# Substitutions in a minibinder against a Streptomyces M23 peptidase

The binder covered a patch of Peptidase M23 from Streptomyces made up of an exposed β-strand edge, the loops around it and a neighboring aromatic side chain. The target sequence shown may be just one domain of the protein. All structures and binding effects described here were computed, not measured.

Target: MGAALGAFAATGLLMAAPASASSDPVASCRNLTFNGQCLVLYYNSGLGGSSLTYEGTTSVADMAGDKFLTSGSGQGQYVKNNAASAKNMTSQGFWVSIYFNSYQDGPCDTIAPNKSTSQLRNTYNENASAHSGKGSGCYVFN

Starting binder, 65 residues: MDVKEVIRSLRVTNGMKTKKVEELSSEELEKVGRIFYEANKEILGVSAEEFMALMKEEREILKKQ

Computed backbone of the complex, before any changes:
């Protein structure tokens, strides 16, 4: 009688709050004015296939565990090391850089504000991390 | 540019977990803030010291809401 109630109350309440406070990557870019920027990664070249969106001005230390969410080729597959094309949407003029290694390390691609690439160059199917802004020594998509 | 609004739009993702600025530890805030500043300083229009002060201020304001 008492043991089941005690465990339920302590554990369940603590777990519920984090879900409302943190936003996971999303299927599509919403309310760009509020979020400032969206990085959209696509499974196929040409902005094709399933996609995943990182909303906000971002610091993505590691894409591990994130999956393509929209319908299409690659849906449900991991985003890390599987993105072929990308779009940089921004209301505030932010560049974005995508990196070969986790923690913004290694070869990289940089995309100008409100530009896209139909095929990543240095991080084609080798994407692991990203940040808003220019990276050093990246290939530049204008 | 409204730097406070930029800070409020910041999202920090590590694996499957995405955090807003008010959810960052002091260590995360310092590391993320400096990386973000260095990559974006040309358009932010403030010094590194001012940016980090604004980051810390916004974090505390938002934590208390």
């Amino acid at each position: 009688m008492g043991a089941a109630l005690g465990a339920f109350a302590a554990t369940g309440l603590l777990m519920a709050a984090p879900a409302s406070a943190s936003s996971d990557p999303v299927a599509s870019c919403r309310n760009l004015t509020f979020n400032g920027q969206c990085l959209v990664l696509y499974y196929n070249s040409g902005l094709g296939g399933s996609s995943l969106t990182y909303e906000g001005t971002t610091s993505v230390a590691d894409m591990a565990g994130d999956k393509f969410l929209t319908s299409g080729s690659g849906q449900g597959q991991y985003v890390k090391n599987n993105a072929a094309s990308a779009k940089n949407m921004t209301s505030q003029g932010f560049w974005v850089s995508i990196y070969f290694n986790s923690y913004q390390d290694g070869p990289c691609d940089t995309i100008a504000p409100n530009k896209s690439t139909s095929q990543l160059r240095n991080t084609y199917n080798e994407n692991a991390s990203a940040h808003s802004g220019k990276g050093s020594g990246c290939y530049v998509f204008n | 540019m409204d730097v406070k609004e930029v800070i409020r739009s910041l999202r920090v993702t590590n694996g499957m977990k995405t955090k807003k600025v008010e959810e960052l530890s002091s260590e995360e805030l310092e590391k993320v803030g400096r990386i973000f500043y260095e990559a974006n300083k040309e358009i932010l229009g403030v010094s590194a010291e001012e940016f980090m002060a604004l980051m810390k201020e916004e974090r505390e304001i938002l934590k208390k809401q």

At the outset, the binder's first strand paired with the target's backbone at Thr57, Ser59 and Ala61, while its N-terminus and both of its first two helices met target Phe94. Each mutant was built from, and compared with, the working design, meaning the best one so far. All substituted residues belong to the binder.

## 1. Leu10→Ala/Arg11→Leu

Both positions lay in the first strand, where Leu10 grazed target Thr57 and Arg11 made backbone hydrogen bonds with target Thr57 and Ser59. By the model, the mutant was much less likely to bind. It could not be placed reliably on the target. Alanine may have supported the strand poorly, or leucine may have suited its polar surroundings badly.

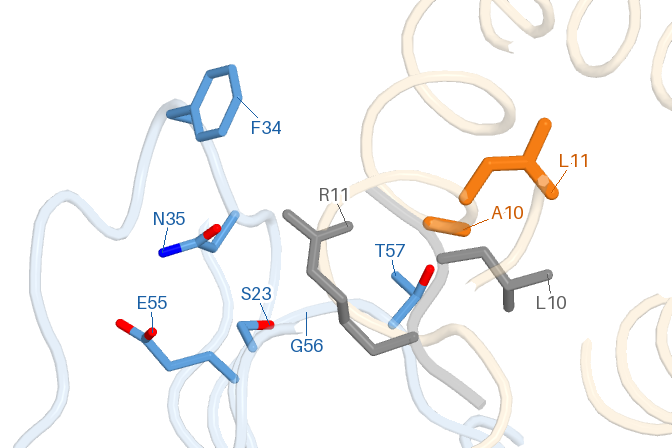
Leu10→Ala/Arg11→Leu laid onto the earlier design's pose, with old side chains in gray, new ones in orange and target residues, including Asn35 and Thr57, in blue. Throughout, dashed lines are the polar contacts of just the one model drawn; the discussion ignores those that don't recur across predictions.

## 2. Met1→Ser/Glu23→Asp

The N-terminal Met1 rested against target Phe94, and Glu23, in a loop, hydrogen-bonded to target Ser22. The model rated this mutant less likely to bind. Neither replacement kept a lasting contact, although binder Arg11 now touched target Gly56. Both new side chains were shorter and probably could not reach their former partners.

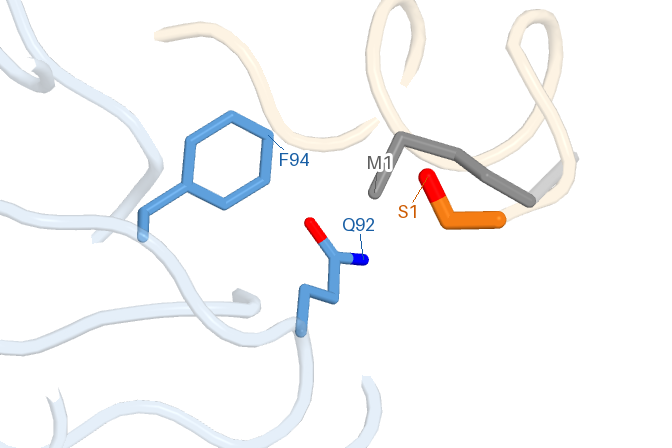
Met1→Ser beside target Gln92 and Phe94.

## 3. Arg11→Glu/Lys19→Asn

Arg11 paired through its backbone with target Thr57 and Ser59, while Lys19, in the second strand, brushed target Ser22. Binding became far less likely, according to the model. Glu11 kept the pairing, and Asn19 lost touch with the target. The pair removed positive charge and added a negative one near target Glu55, so repulsion is a possible explanation.

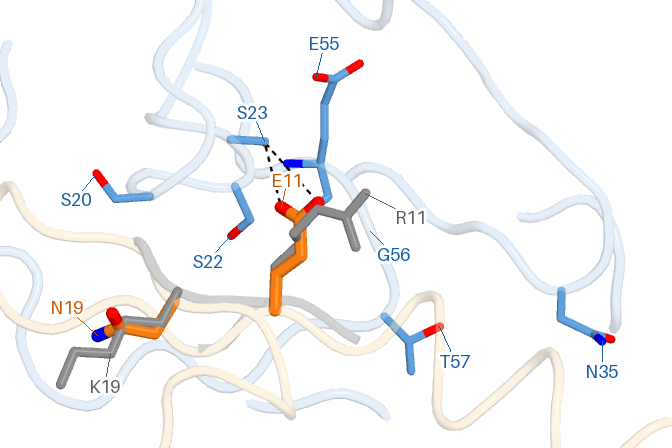
Arg11→Glu/Lys19→Asn near target Ser22, Asn35, Glu55 and Thr57.

## 4. Glu23→Tyr/Phe36→Asp

Glu23 hydrogen-bonded to target Ser22, and Phe36, in the second helix, nestled against target Thr57, Phe94 and Ser132. The model found the mutant much less likely to bind and gave it no dependable position. Putting a small, charged residue where an aromatic ring had been packed was the likelier cause, though Tyr23 may have contributed.

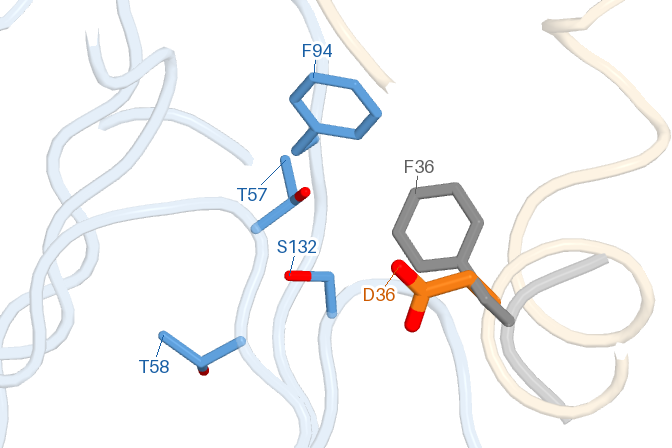
Phe36→Asp among target Thr57, Thr58, Phe94 and Ser132.

## 5. Glu5→Gln/Ile43→Leu

Glu5, in the first helix, had no regular partner on the target, and Ile43, in the second, leaned on target Phe94. This mutant was more likely to bind, by the model, and became the working design. Gln5 hydrogen-bonded to the backbone of target Phe34, and Leu43 stayed against target Phe94. An amide can donate a hydrogen bond where a carboxylate cannot, and leucine generally suits helices better than isoleucine, so either might have helped.

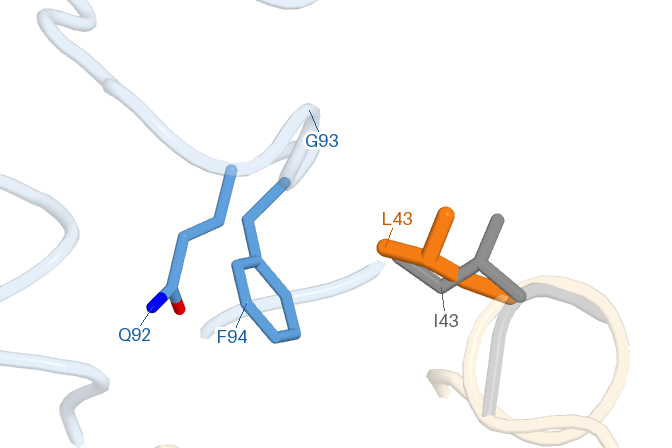
Ile43→Leu next to target Gln92, Gly93 and Phe94.

## 6. Thr13→Gly/Met16→Tyr

Thr13, in the first strand, touched target Val60 and paired with the backbone of target Ser59 and Ala61. Met16, in the turn between the strands, lay against target Gly65. The modelled likelihood of binding fell steeply. The binder shifted position, and Gly13 kept the pairing but lost the Val60 contact, while Tyr16 still met Gly65. Glycine may have loosened the strand, or the bulky tyrosine may have displaced the turn.

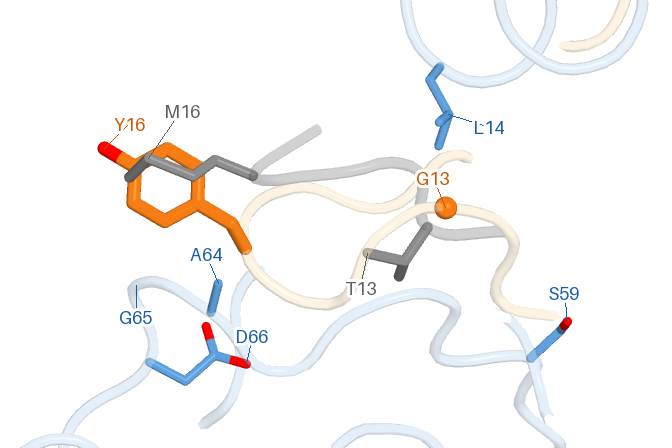
Thr13→Gly/Met16→Tyr near target Ser59, Ala64, Gly65 and Asp66, with the old binder laid onto the new pose.

## 7. Asp2→Asn/Met16→Gly

Asp2, near the N-terminus, made no lasting contact, while Met16 lay against target Gly65. The model judged the mutant more likely to bind, and both substitutions were carried forward. Asn2 also stayed clear of the target, but Gly16 formed a backbone hydrogen bond with target Ala64. Binder Arg11 lost a hydrogen bond to target Asn35. Glycine's flexibility plausibly let the turn approach the target's backbone, although removing the charge at position 2 could also have mattered.

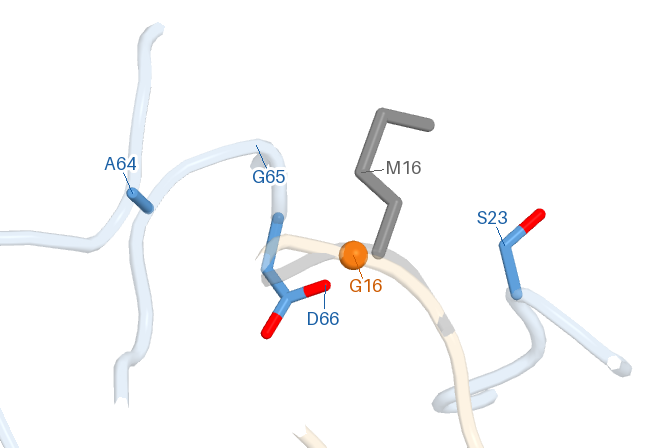
Met16→Gly beside target Ala64, Gly65 and Asp66.

## 8. Gln5→Glu/Gly16→Gln

Gln5 hydrogen-bonded to the backbone of target Phe34, and Gly16 to that of target Ala64. By the model, the mutant was about as likely to bind as the working design, which was retained. Both bonds disappeared, but Gln16 touched target Gly65 and hydrogen-bonded to its backbone, and binder Arg11 regained its bond to target Asn35. These gains may have offset the losses.

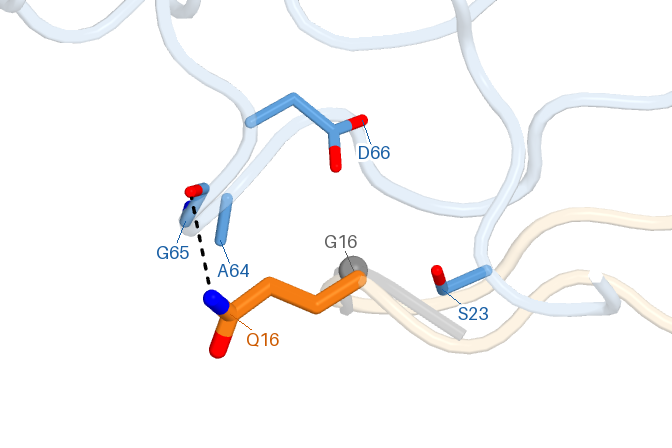
Gly16→Gln beside target Ala64, Gly65 and Asp66.

## 9. Arg8→Glu/Thr13→Ile

Arg8, in the first helix, skimmed target Phe34. Thr13 sat against target Tyr54 and Val60 while pairing with Ser59 and Ala61. The mutant came out less likely to bind in the model. Glu8 still skimmed Phe34, and Ile13 kept threonine's contacts and added target Thr58, but binder Phe36 lost target Ser132. The contacts did not clearly explain the decline, which could have come from the charge reversal or the larger side chain.

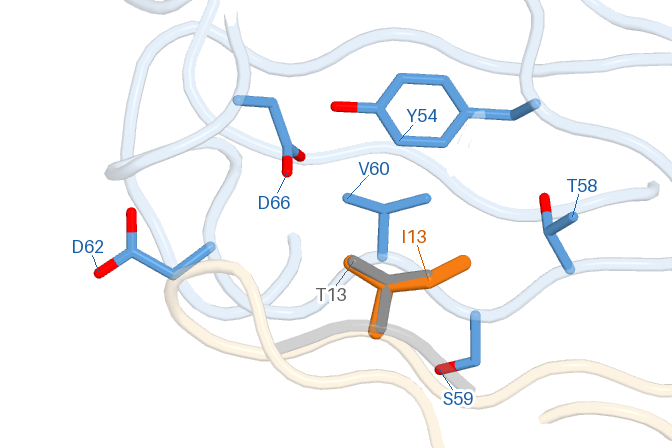
Thr13→Ile among target Tyr54, Thr58, Ser59 and Val60.

## 10. Gly16→Met/Leu43→Ile

Gly16 made its backbone bond with target Ala64, and Leu43 rested on target Phe94. Restoring the starting residues at both positions made binding less likely, by the model. Met16 traded the Ala64 bond for contact with target Gly65, and Ile43 still touched Phe94. At least one of Gly16 and Leu43 therefore seemed useful, with the lost backbone bond the more visible difference.

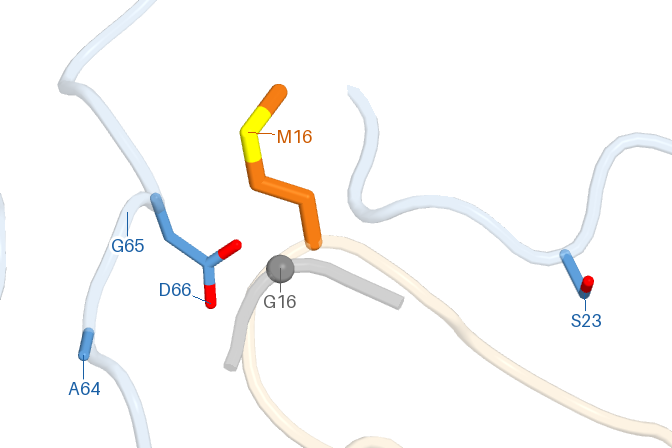
Gly16→Met beside target Ala64, Gly65 and Asp66.

## 11. Gln5→Glu/Thr18→Ser

Gln5 bonded to the backbone of target Phe34, while Thr18, in the second strand, lightly touched the target loop from Ser22 to Pro25. The predicted chance of binding dropped. Glu5 lost its contact, although Ser18 hydrogen-bonded to target Ser23 and Asp24, and binder Arg11 to target Asn35. The new bonds may not have made up for losing Gln5, or for serine's weaker preference for strands.

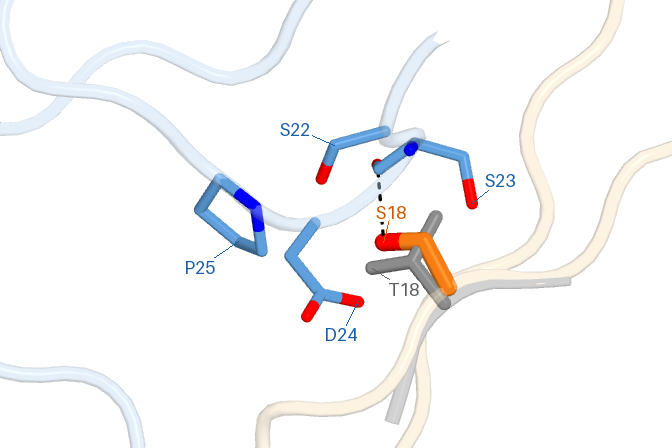
Thr18→Ser against target Ser22, Ser23, Asp24 and Pro25.

## 12. Val6→Phe/Asn40→Leu

Val6, in the first helix, and Asn40, in the second, both touched target Phe94. Val6 also hydrogen-bonded through its backbone to target Thr57, and Asn40 bonded to the backbone of target Ser132 and Gly133. The model made this mutant far less likely to bind. No trustworthy arrangement of the complex emerged. Phenylalanine may have crowded the site, and leucine's side chain could not replace asparagine's hydrogen bonds.

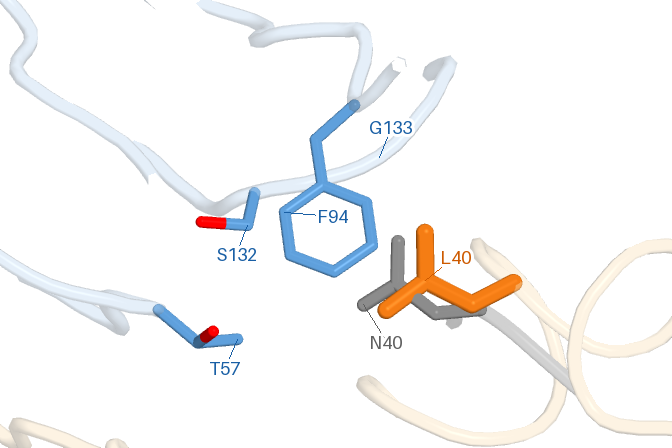
Asn40→Leu among target Thr57, Phe94, Ser132 and Gly133.

## 13. Arg11→Asn/Asn40→Glu

Arg11 paired with target Thr57 and Ser59, and Asn40 touched target Phe94 while bonding to the backbone of Ser132 and Gly133. The modelled likelihood of binding was essentially unchanged, so the working design stayed.

Asn11 kept the pairing and added hydrogen bonds to target Ser22, Thr58 and the Glu55 backbone. Glu40 lay against target Phe94 and Gly133 and bonded to the Trp95 backbone. Elsewhere, binder Arg8, Leu10 and Thr13 gained contacts, while Gly16 and Ala39 lost their backbone bonds to target Ala64 and Lys134. One polar network had apparently replaced another of similar worth.

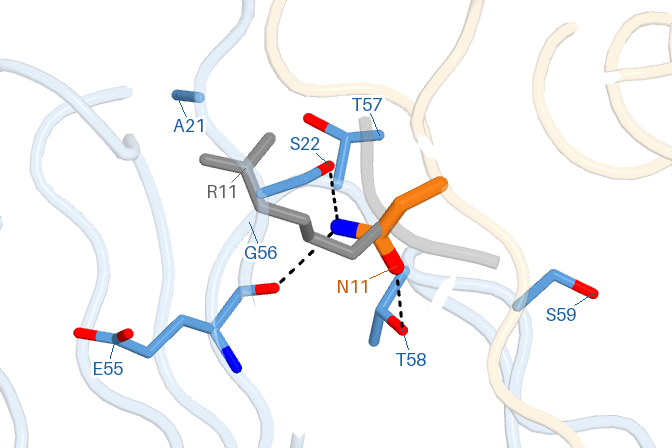
Arg11→Asn among target Ser22, Glu55, Thr57, Thr58 and Ser59.

## 14. Leu10→Asn/Lys17→Glu

Leu10 grazed target Thr57 and Thr58, and Lys17, in the second strand, brushed target Ser22. This mutant was less likely to bind, the model indicated. Asn10 hydrogen-bonded to Thr57, while Glu17 made no lasting contact. Leucine may have been more useful in supporting the binder's fold, or the added negative charge may have been unwelcome near target Asp24.

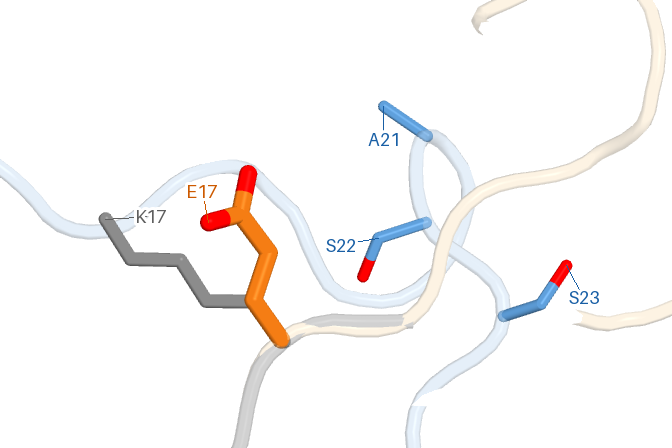
Lys17→Glu near target Ala21, Ser22 and Ser23.

## 15. Ser9→Pro/Leu43→His

Ser9, at the end of the first helix, hydrogen-bonded to target Asn35 and Thr57, and Leu43 rested on target Phe94. By the model, binding became less likely. Pro9 touched target Phe34 and Asn35 but made no hydrogen bonds. His43 met target Gly93 and Phe94 and bonded to the Gln92 backbone, while binder Met1 lost Phe94. Proline lacks both a hydroxyl and a backbone NH, which probably hurt, though histidine may also have disturbed the nonpolar packing.

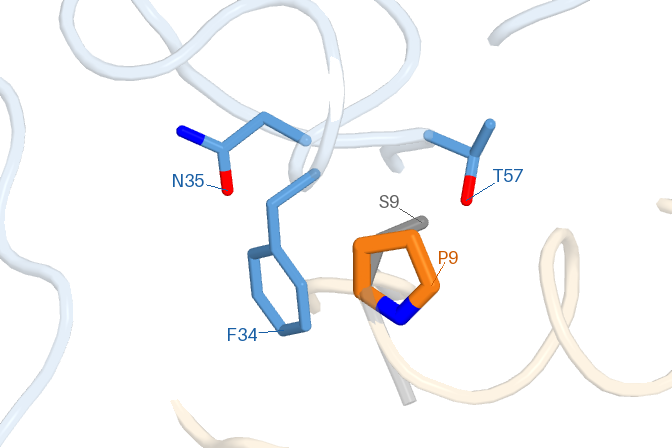
Ser9→Pro beside target Phe34, Asn35 and Thr57.

## 16. Met1→Tyr/Glu23→Thr

Met1 lay on target Phe94, and Glu23 by now only skimmed target Ser20 and Ala21. The mutant was much less likely to bind in the model's estimate. Tyr1 kept Phe94 and bonded to the target's Gln92 backbone, while Thr23 had no regular partner. Hydrogen bonds from binder residues 6 and 9 through 11 to target Asn35 and Thr57 were reshuffled. These contacts did not readily account for so large a fall.

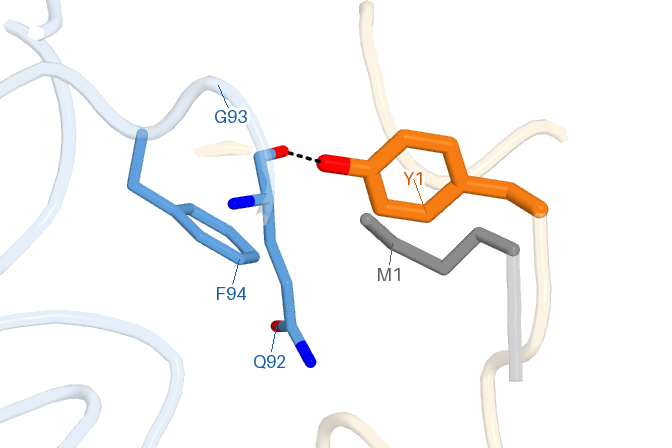
Met1→Tyr next to target Gln92, Gly93 and Phe94.

## 17. Lys17→His/Ile35→Leu

Lys17 brushed target Ser22, and Ile35, in the second helix, had no lasting target contact. The model found this mutant more likely to bind, and it became the working design. His17 lightly touched target Met15 and Asp24, and Leu35 settled against target Gln104. Leucine's different branching may have extended the interface while favoring the helix, but its effect was not separated from histidine's.

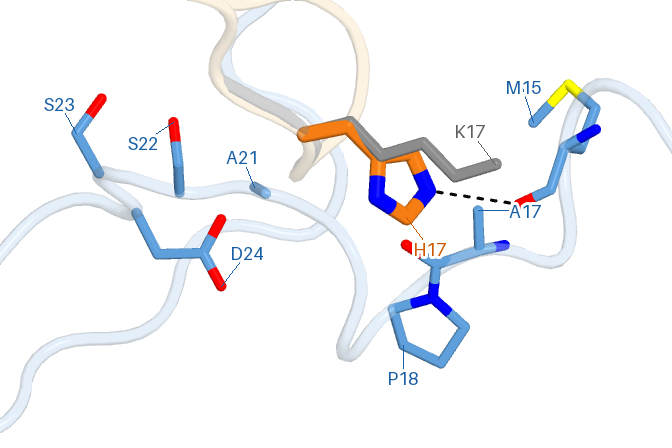
Lys17→His near target Met15, Ser22, Ser23 and Asp24.

## What the predictions favored at this surface

The best design came from mutant 17 and carried Asp2→Asn/Glu5→Gln/Met16→Gly/Lys17→His/Ile35→Leu/Ile43→Leu. By the model, it was far more likely to bind than the starting binder, and its interface was predicted with confidence.

Final binder: MNVKQVIRSLRVTNGGHTKKVEELSSEELEKVGRLFYEANKELLGVSAEEFMALMKEEREILKKQ

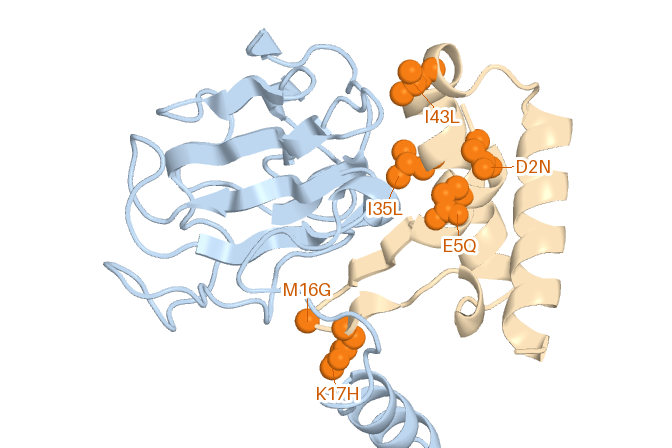
The final complex, with the target in pale blue, the binder in pale orange and side chains that differ from the start as orange spheres.

Because substitutions came in pairs, the preferences at single positions remain inferences. The predictions favored continuous backbone pairing from binder Ser9 through Gly16 with target Thr57, Ser59, Ala61, Asp62 and Ala64. Along that stretch they favored serine at 9, leucine at 10, arginine or possibly asparagine at 11, and threonine at 13 against target Tyr54 and Val60. Glycine suited position 16, where glutamine appeared tolerable.

Around target Phe94, the predictions favored nonpolar side chains: binder Met1, a compact Val6, an aromatic Phe36 and Leu43. Beside them, position 40 seemed to need a side chain able to hydrogen-bond to the target's backbone, either asparagine or possibly glutamate. At the rim, the best design placed Gln5 against target Phe34, Leu35 against target Gln104 and Glu23 against target Ser22.

The predictions argued against proline at 9, glycine at 13, aspartate at 36 and extra bulk at 6. Mutants that put glutamate in place of a positive residue at 8, 11 or 17 all fared worse, as did all that replaced Met1 or Glu23. Extra contacts alone did not reliably improve predicted binding, so the safer course was to preserve the strand pairing and the packing around target Phe94.